User: The target is a FeoA family protein from Vibrionaceae: MFGFFKKNKEKHSQQDQQKTLFGAALHTEHKIKQIRQEDQEMAYFLNTLGCFEGEPVTIVSVLSDTYVISVKDARYSIDSDLAKTVVLY

The starting antibody Fv is: VH: DVKLQESGGGSVKLGGSLKLSCVVSGFTVSDDDMSWVRQTPEKRLELVAVIDKDNGDTYYPDNVKGRFTISRDNAENTLYLQMSSLKSEDTALYYCARGLYTITDKNYWGQGTSVTVSS VL: DIQLTQSPASLAVSLGQRATISCRASQSGLFGVIVQVHWYQHKPGQPPKLLIKYNSELQSGVPARFSGSGSGTDFTLNIHPVEEEDTATYYCQHNVGLSATFGGGTKLEIK

The two are predicted to dock like this:
């Protein structure tokens, strides 16, 4: 019984533990680990904003579904779907 | 205090070349993104070129790409725009500007230098 | 790409009244990046001056009679009360990455 719950908790936690900009701490400098490649046009567009591995990114504010982020000292408003594609360290 | 001073404008024939300079003071030309923006005779503002502060990546809109080159010289604290294959559409007042895409309190523009392309 | 259309092309406003300038984006965003606009004042013989950033944030040193609003595709610059020194052309701007697009400009005159 206990081992079963522990194993399921670990599996669920691993699936939920991929840290992205979505739900990340505000006003904290994060570092981009990778950009999810499931949508190649979206990933390319993020690269045009300067979003690459190792680049610092900060969330300035979050309102409803909109994330205001700073990358390369430029501010952008992005939706939550785009925020989920930016994986952090 | 902060000053941006453009120079190098003038009259040039179709197909000619011209090099614009922008000497900056009060900051280092690599402290932020630097841009060239032109105001056409119709009073439209058009981005011409941008150079990124960190890695020196550049951007050009399609109508000048391949004809214009932005560059900077940190030792001279100067931004440049090399223009070639000039067209009548390139006639404008050319500004250098700081912080055009990093939109902060440090958005500064020069007074502009005039370029006239005639046949 | 996202294009900005300003209206009106020109307007004349009585001293002390309200000037309202519109900027319309061709769409509200691209690839999950949402449009936000910045507003510039360009007086004859002077360089352009940033007034409003990110739709509504007043630039340091700009009088509070300038205000910006809007979201989606429709954005507005308001000047109230209008003063003689406000004679200028006003531009909205949107940028994504290293690219920047300006509206066509709106000329304000004091009548």
């Amino acid at each position: 019984m206990f081992g079963f719950f522990k194993k399921n908790k670990e599996k669920h936690s691993q699936q939920d533990q991929q840290k992205t900009l979505f739900g990340a701490a505000l006003h904290t400098e994060h570092k981009i680990k990778q950009i999810r490649q499931e949508d190649q046009e979206m990933a390319y567009f993020l690269n045009t904003l300067g979003c690459f591995e190792g680049e610092p990114v900060t969330i300035v504010s979050v309102l409803s579904d909109t994330y205001v982020i700073s990358v390369k000292d430029a501010r952008y408003s992005i939706d939550s779907d785009l925020a989920k594609t930016v994986v952090l360290y | 205090d902060v000053k941006l001073q453009e120079s190098g404008g003038g009259s040039v024939k179709l197909g000619g070349s011209l090099k614009l300079s922008c000497v900056v003071s009060g900051f280092t030309v690599s402290d932020d993104d630097m841009s060239w923006v032109r105001q056409t005779p119709e009073k439209r503002l058009e981005l011409v070129a941008v150079i990124d502060k960190d890695n020196g990546d550049t951007y050009y809109p399609d109508n000048v790409k391949g004809r214009f080159t932005i560059s900077r010289d940190n030792a001279e604290n100067t931004l440049y725009l090399q223009m070639s294959s000039l067209k009548s559409e390139d006639t404008a007042l050319y500004y250098c500007a700081r912080g055009l895409y990093t939109i902060t309190d440090k958005n500064y523009w020069g007074q502009g230098t005039s370029v006239t392309v005639s046949s | 790409d996202i294009q900005l259309t300003q209206s009106p092309a020109s307007l004349a406003v009585s001293l002390g009244q309200r000037a309202t300038i519109s900027c319309r984006a061709s769409q509200s965003g691209l690839f999950g990046v949402i449009v936000q606009v910045h507003w510039y004042q360009h007086k004859p013989g002077q360089p352009p001056k940033l007034l409003i950033k990110y739709n509504s944030e007043l630039q340091s040193g700009v009088p509070a009679r300038f205000s910006g609003s809007g979201s989606g595709t429709d954005f507005t610059l308001n000047i109230h009360p209008v003063e003689e020194e406000d004679t200028a052309t006003y531009y909205c701007q949107h940028n994504v990455g290293l690219s920047a697009t300006f509206g066509g400009g709106t000329k304000l005159e004091i009548k």

Where do they meet?

Expert: The site spans a target strand around Ala74 to Asp79, neighboring Thr66, loop residues Lys72 and Asp73, and a helix bearing Glu41 and Phe45. CDR-L1 pairs with the strand through backbone hydrogen bonds and joins CDR-L3 around Phe45. CDR-L2 meets Arg75, while VH faces the loop.

Binder residues carry VH or VL here, unprefixed residues are the target's, and numbering is sequential along each chain. All structures and outcomes are computed predictions about the interface, not measurements. Each design is compared with the template, the best design so far.

User: What does swapping VL glutamate 57 to glutamine do?

Expert: Predicted affinity is much lower. VL Glu57, in CDR-L2, forms a salt bridge with Arg75, and with glutamine no reliable pose emerges. The two side chains are similar in size, which suggests that the charge matters.

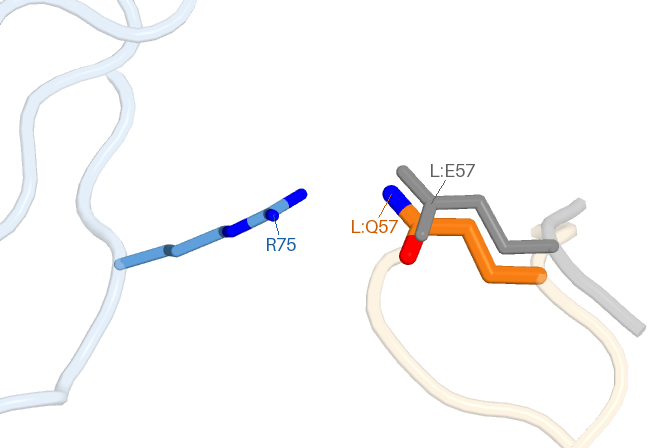
VL glutamate 57 to glutamine, with the old side chain gray, the new one orange and target Arg75 blue. Throughout, dashed lines are the polar contacts of just the one model drawn; the text counts only contacts that most of the models share.

User: And VH threonine 102 to valine?

Expert: The design performs about the same in silico, so the template stays. VH Thr102, in CDR-H3, rests against Asp73. Valine, similarly shaped but lacking the hydroxyl, keeps that contact and adds Ala74, while VL Val96 reaches Leu49, all without evident benefit.

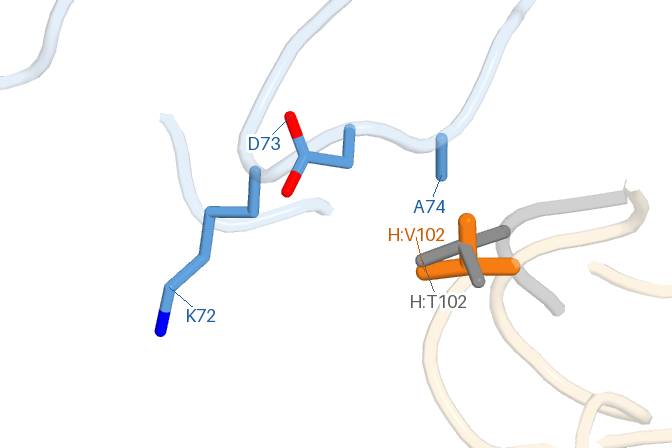
VH threonine 102 to valine, beside target Lys72, Asp73 and Ala74.

User: What about VL isoleucine 34 to proline?

Expert: The modelled interface deteriorates sharply. VL Ile34, in CDR-L1, lies against Thr66, Ser77 and Ile78 and shares a backbone hydrogen bond with Ser77. The variant has no dependable placement. Proline lacks an amide hydrogen and constrains the backbone, so it probably disrupts the strand pairing.

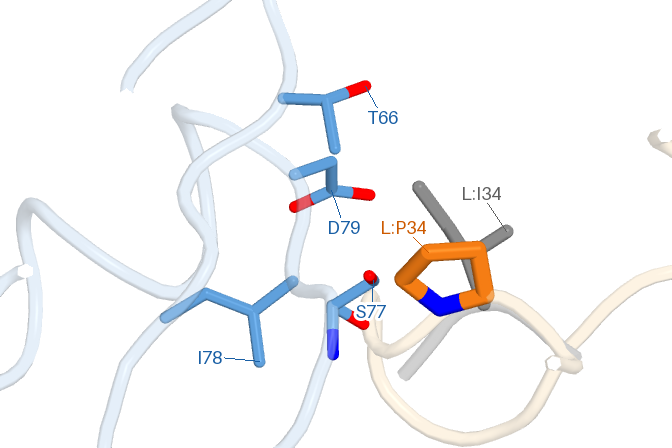
VL isoleucine 34 to proline, overlaid on the template's pose with target Thr66, Ser77, Ile78 and Asp79.

User: Suppose VH tyrosine 101 goes to leucine and VL isoleucine 34 to lysine?

Expert: Predicted affinity is higher, and both swaps enter the template. VL Lys34 keeps the backbone bond to Ser77 and gives up Ile78, but adds a hydrogen bond to Thr66. Its long stem can pack while its tip bonds. VH Leu101 only grazes Ala74, where tyrosine packs. Elsewhere, VL Val33 gains Tyr76 and VL Val96 gains Leu49, though VH Asp54 nears the like-charged Glu55. Neither swap can be credited alone.

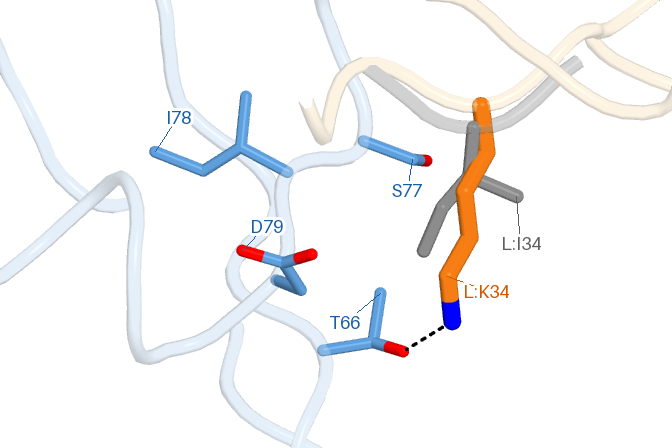
VL isoleucine 34 to lysine, with target Thr66, Ser77, Ile78 and Asp79.

User: How does VL leucine 98 to asparagine fare?

Expert: It underperforms badly in silico. VL Leu98, in CDR-L3, merely brushes Thr48, and asparagine makes no lasting contact. However, neighboring VL Gly97 loses its backbone hydrogen bond to Tyr76, so leucine may help hold the loop in shape.

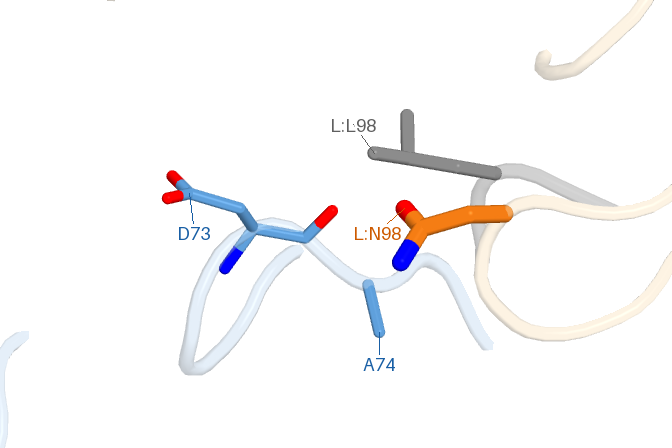
VL leucine 98 to asparagine, with the template overlaid on the new pose near target Asp73 and Ala74.

User: And VH aspartate 52 to serine?

Expert: Predicted affinity is essentially unchanged, and the template keeps aspartate. VH Asp52, in CDR-H2, forms a salt bridge with Lys72, whereas serine has no consistent partner. VH Asp54 also pairs with Lys72, which may cushion the loss.

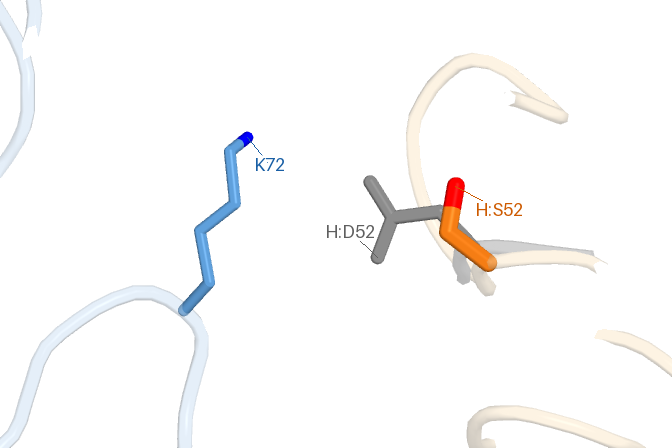
VH aspartate 52 to serine, beside target Lys72.

User: What about VL leucine 30 to methionine with VL glycine 32 to phenylalanine?

Expert: The modelled interface deteriorates severely. In the template's CDR-L1, VL Leu30 touches Phe45 and VL Gly32 bonds backbone to backbone with Asp79. The variant cannot be placed with confidence. A ring replacing glycine may crowd or reshape the loop, but the two effects are not separated.

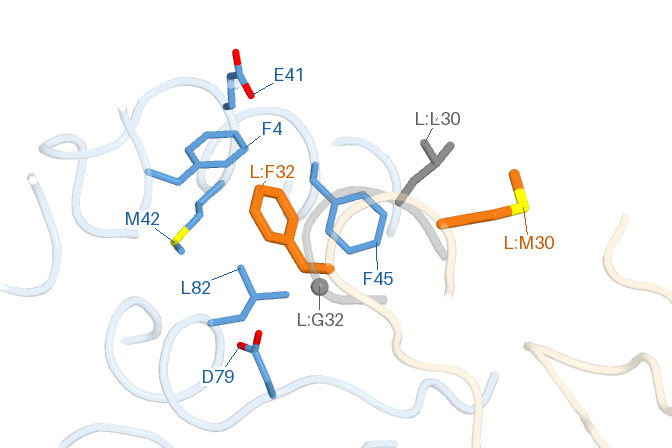
VL leucine 30 to methionine and VL glycine 32 to phenylalanine, with target residues including Phe45, Asp79 and Leu82.

User: What follows from VH lysine 53 to arginine plus VL glutamine 36 to tyrosine?

Expert: Predicted affinity is far lower, and the pose changes. VH Lys53 forms a salt bridge with Asp73, while arginine finds no stable contact despite its matching charge. VL Gln36 hydrogen-bonds to Ser77 and the Arg75 backbone, while tyrosine bonds to Asp65 and leans on Asp79. Either swap could drive the rearrangement.

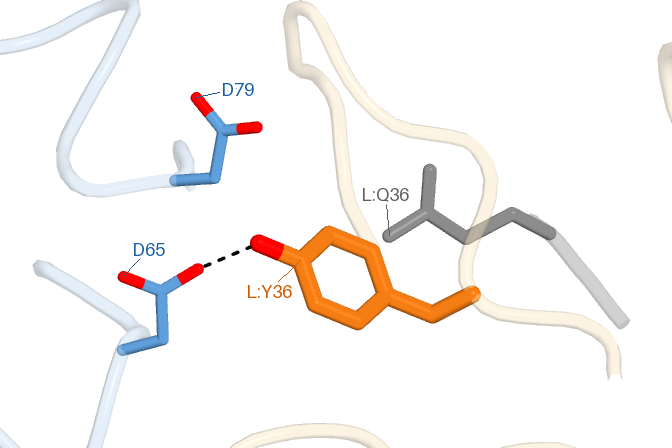
VL glutamine 36 to tyrosine, with the template overlaid on the new pose near target Asp65 and Asp79.

User: And VL tyrosine 54 to threonine?

Expert: This design underperforms in silico. VL Tyr54, in CDR-L2, lies against Arg75, and threonine seems too short to replace that aromatic surface. VL Val96 also loses Leu49. New contacts from VL Lys34 to Asp79 and VL Gln36 to the Ser77 backbone do not compensate.

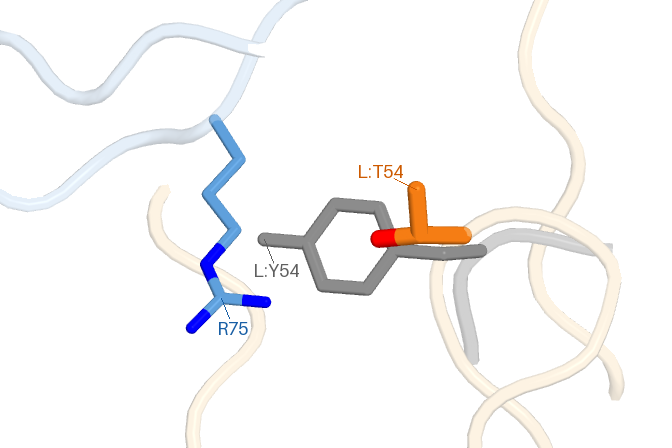
VL tyrosine 54 to threonine, beside target Arg75.

User: What does VL glutamine 36 to tryptophan do?

Expert: It leaves predicted affinity much lower. Glutamine's hydrogen bonds to Arg75 and Ser77 give way to a complex with no trustworthy pose. Together with the tyrosine design, this suggests that a slim polar side chain fits beside the strand better than a bulky ring.

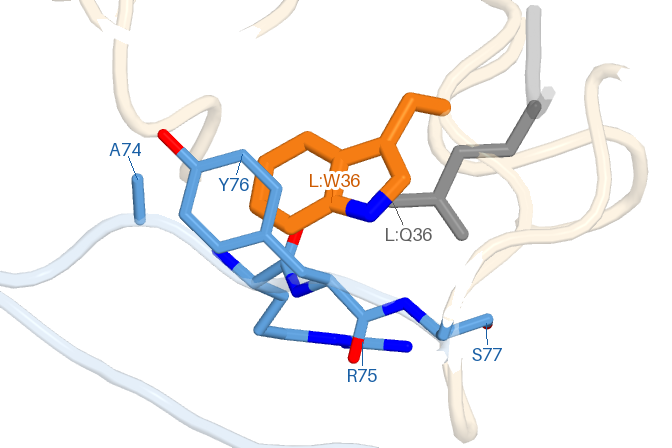
VL glutamine 36 to tryptophan, overlaid on the template's pose with target Ala74 through Ser77.

User: How about VL phenylalanine 31 to methionine with VL glycine 97 to serine?

Expert: The modelled interface deteriorates. VL Phe31 covers Glu41, Met42 and Phe45 on the helix, and methionine loses Met42. VL Ser97 just skims Phe45 and lacks glycine's backbone bond to Tyr76. VL Val33 also loses Tyr76, and VH Asp52 its bridge to Lys72. These losses apparently outweigh extra strand packing by VL Lys34 and VL Gln36 and the separation of VH Asp54 from Glu55. Each swap's share is unknown.

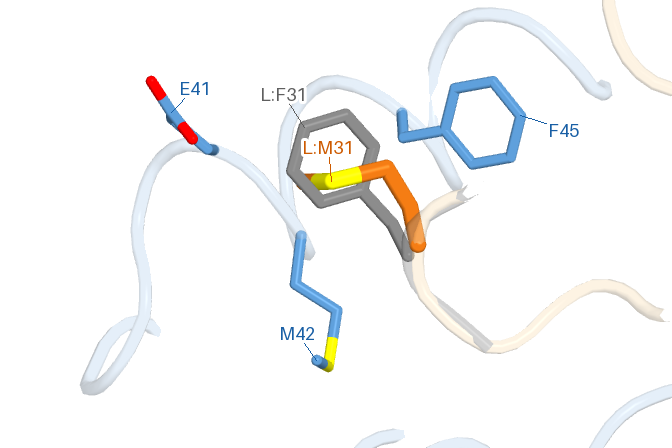
VL phenylalanine 31 to methionine, with target Glu41, Met42 and Phe45.

User: And VL glycine 32 to arginine?

Expert: It underperforms by a wide margin in silico. Arginine forms salt bridges with Asp79 and Asp81 and touches Leu82, but glycine's backbone bond to Asp79 disappears. As the phenylalanine design also suggests, this position may need glycine's small size or flexibility more than added side-chain contacts.

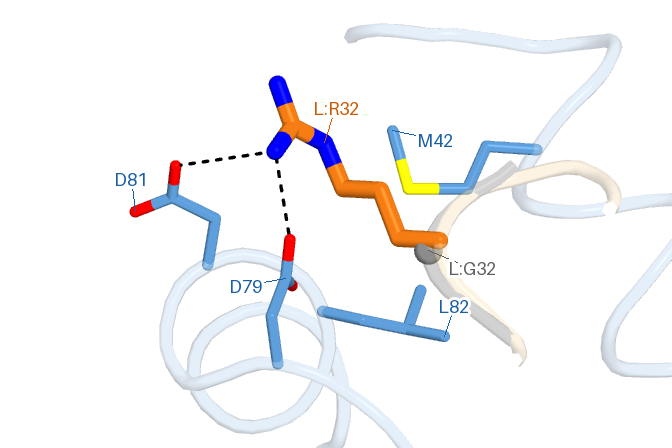
VL glycine 32 to arginine, with target Met42, Asp79, Asp81 and Leu82.

User: What happens with VL valine 33 to phenylalanine?

Expert: Predicted affinity is far lower. VL Val33 nestles against Phe45 and Tyr76, linking helix and strand, and the variant yields no convincing pose. Both side chains are hydrophobic, so size or shape is the likely problem.

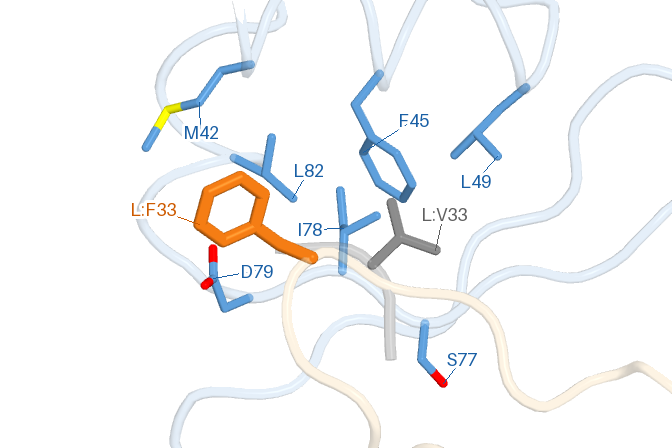
VL valine 33 to phenylalanine, with target residues including Phe45, Leu49 and Ile78.

User: And VL glycine 32 to phenylalanine with VL tyrosine 54 to glutamine?

Expert: The modelled interface deteriorates greatly. The original residues supply the backbone bond to Asp79 and packing against Arg75, and with both replaced the binder's placement is uncertain. Each position is sensitive to a different single swap, so both may contribute.

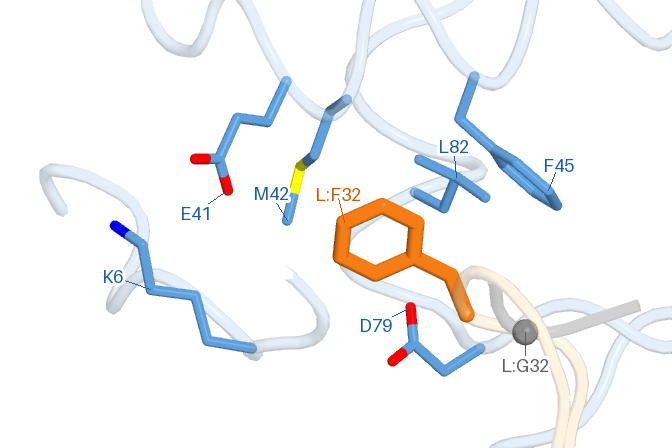
VL glycine 32 to phenylalanine, with target residues including Phe45, Asp79 and Leu82.

User: What about VL phenylalanine 31 to lysine with VL asparagine 95 to valine?

Expert: The pair underperforms in silico. VL Lys31 retains Phe45 but loses Glu41 and Met42, while VL position 95, in CDR-L3, hardly reaches Tyr76 with either residue. VL Tyr54 gains a hydrogen bond to the Arg75 backbone, and VL Val96 loses Leu49. Thinner helix coverage is a plausible cause, though neither swap is isolated.

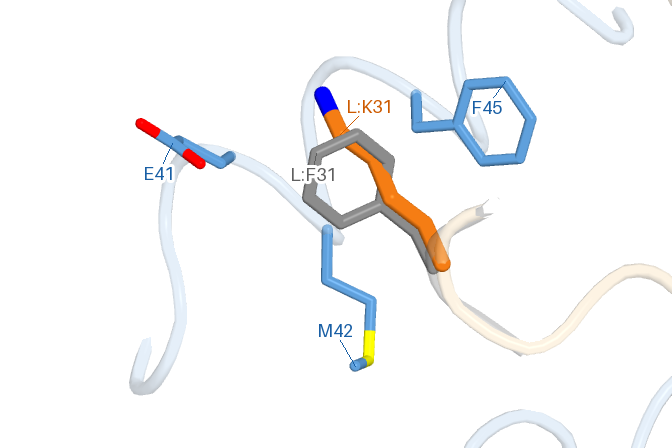
VL phenylalanine 31 to lysine, with target Glu41, Met42 and Phe45.

User: Suppose VH aspartate 54 goes to asparagine and VL glutamate 57 to lysine?

Expert: Predicted affinity is sharply lower. In the template, VH Asp54 pairs with Lys72, despite nearby Glu55, and VL Glu57 pairs with Arg75. No credible pose emerges once both acids are gone. Lysine could repel Arg75, consistent with the earlier glutamine result, but the VH swap may matter too.

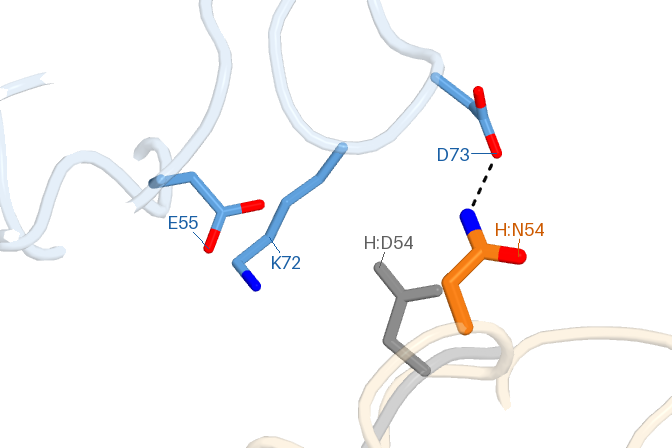
VH aspartate 54 to asparagine, with target Glu55, Lys72 and Asp73.

User: And VH leucine 100 to serine?

Expert: The modelled interface improves, and this design becomes the template. Neither residue at this CDR-H3 position holds a contact with the target. VL Tyr54 gains a hydrogen bond to the Arg75 backbone, while VH Thr102 loses Asp73 and VL Gln36 loses its bond to Ser77. These contacts do not readily explain the gain.

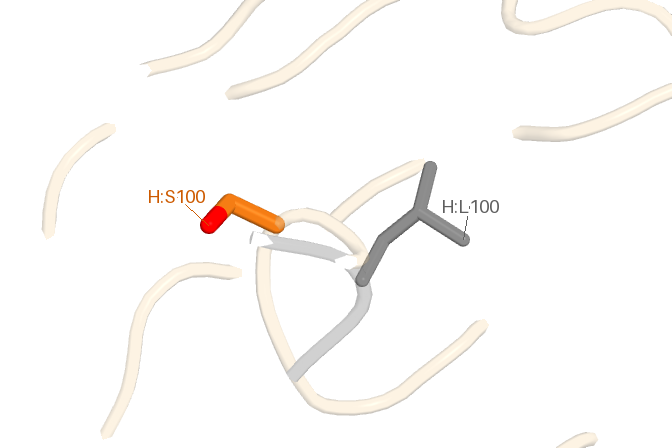
VH leucine 100 to serine, with the preceding template overlaid on the new pose.

User: Which design is best overall?

Expert: It combines VH leucine 100 to serine, VH tyrosine 101 to leucine and VL isoleucine 34 to lysine. It far outperforms the start in silico, and its interface is predicted with moderate confidence.

Its sequence is: VH: DVKLQESGGGSVKLGGSLKLSCVVSGFTVSDDDMSWVRQTPEKRLELVAVIDKDNGDTYYPDNVKGRFTISRDNAENTLYLQMSSLKSEDTALYYCARGSLTITDKNYWGQGTSVTVSS VL: DIQLTQSPASLAVSLGQRATISCRASQSGLFGVKVQVHWYQHKPGQPPKLLIKYNSELQSGVPARFSGSGSGTDFTLNIHPVEEEDTATYYCQHNVGLSATFGGGTKLEIK

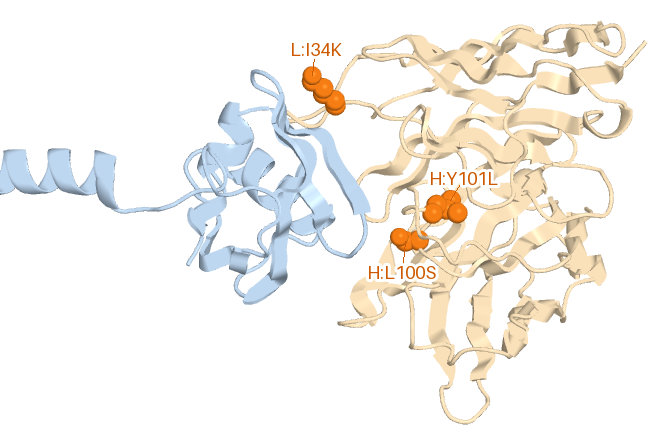
The whole final complex, with the target pale blue, the binder pale orange and side chains that differ from the start as orange spheres.

User: What does this target want from a binder?

Expert: The predictions favor a CDR-L1 that pairs closely with the target strand. That means glycine at VL 32 for the backbone bond to Asp79, a residue at VL 34 that preserves the bond to Ser77, such as lysine, which also bonds to Thr66, and a slim, polar VL Gln36. Around Phe45 they favor hydrophobic cover from VL Leu30, aromatic VL Phe31, and compact VL Val33 and VL Val96.

Arg75 is best served by acidic VL Glu57 and aromatic VL Tyr54, and Tyr76 by the backbone of VL Gly97, with VL Leu98 kept beside it. VH Asp52, VH Asp54 and VH Lys53 complement the charges of Lys72 and Asp73, though VH Asp52 appears dispensable. CDR-H3 seems more open to change, with serine preferred over leucine at VH 100.

The predictions disfavor bulky residues at VL 32, VL 33 and VL 36, proline at VL 34, and loss of the negative charge at VL 57. Even new salt bridges appear a poor trade for the backbone pairing.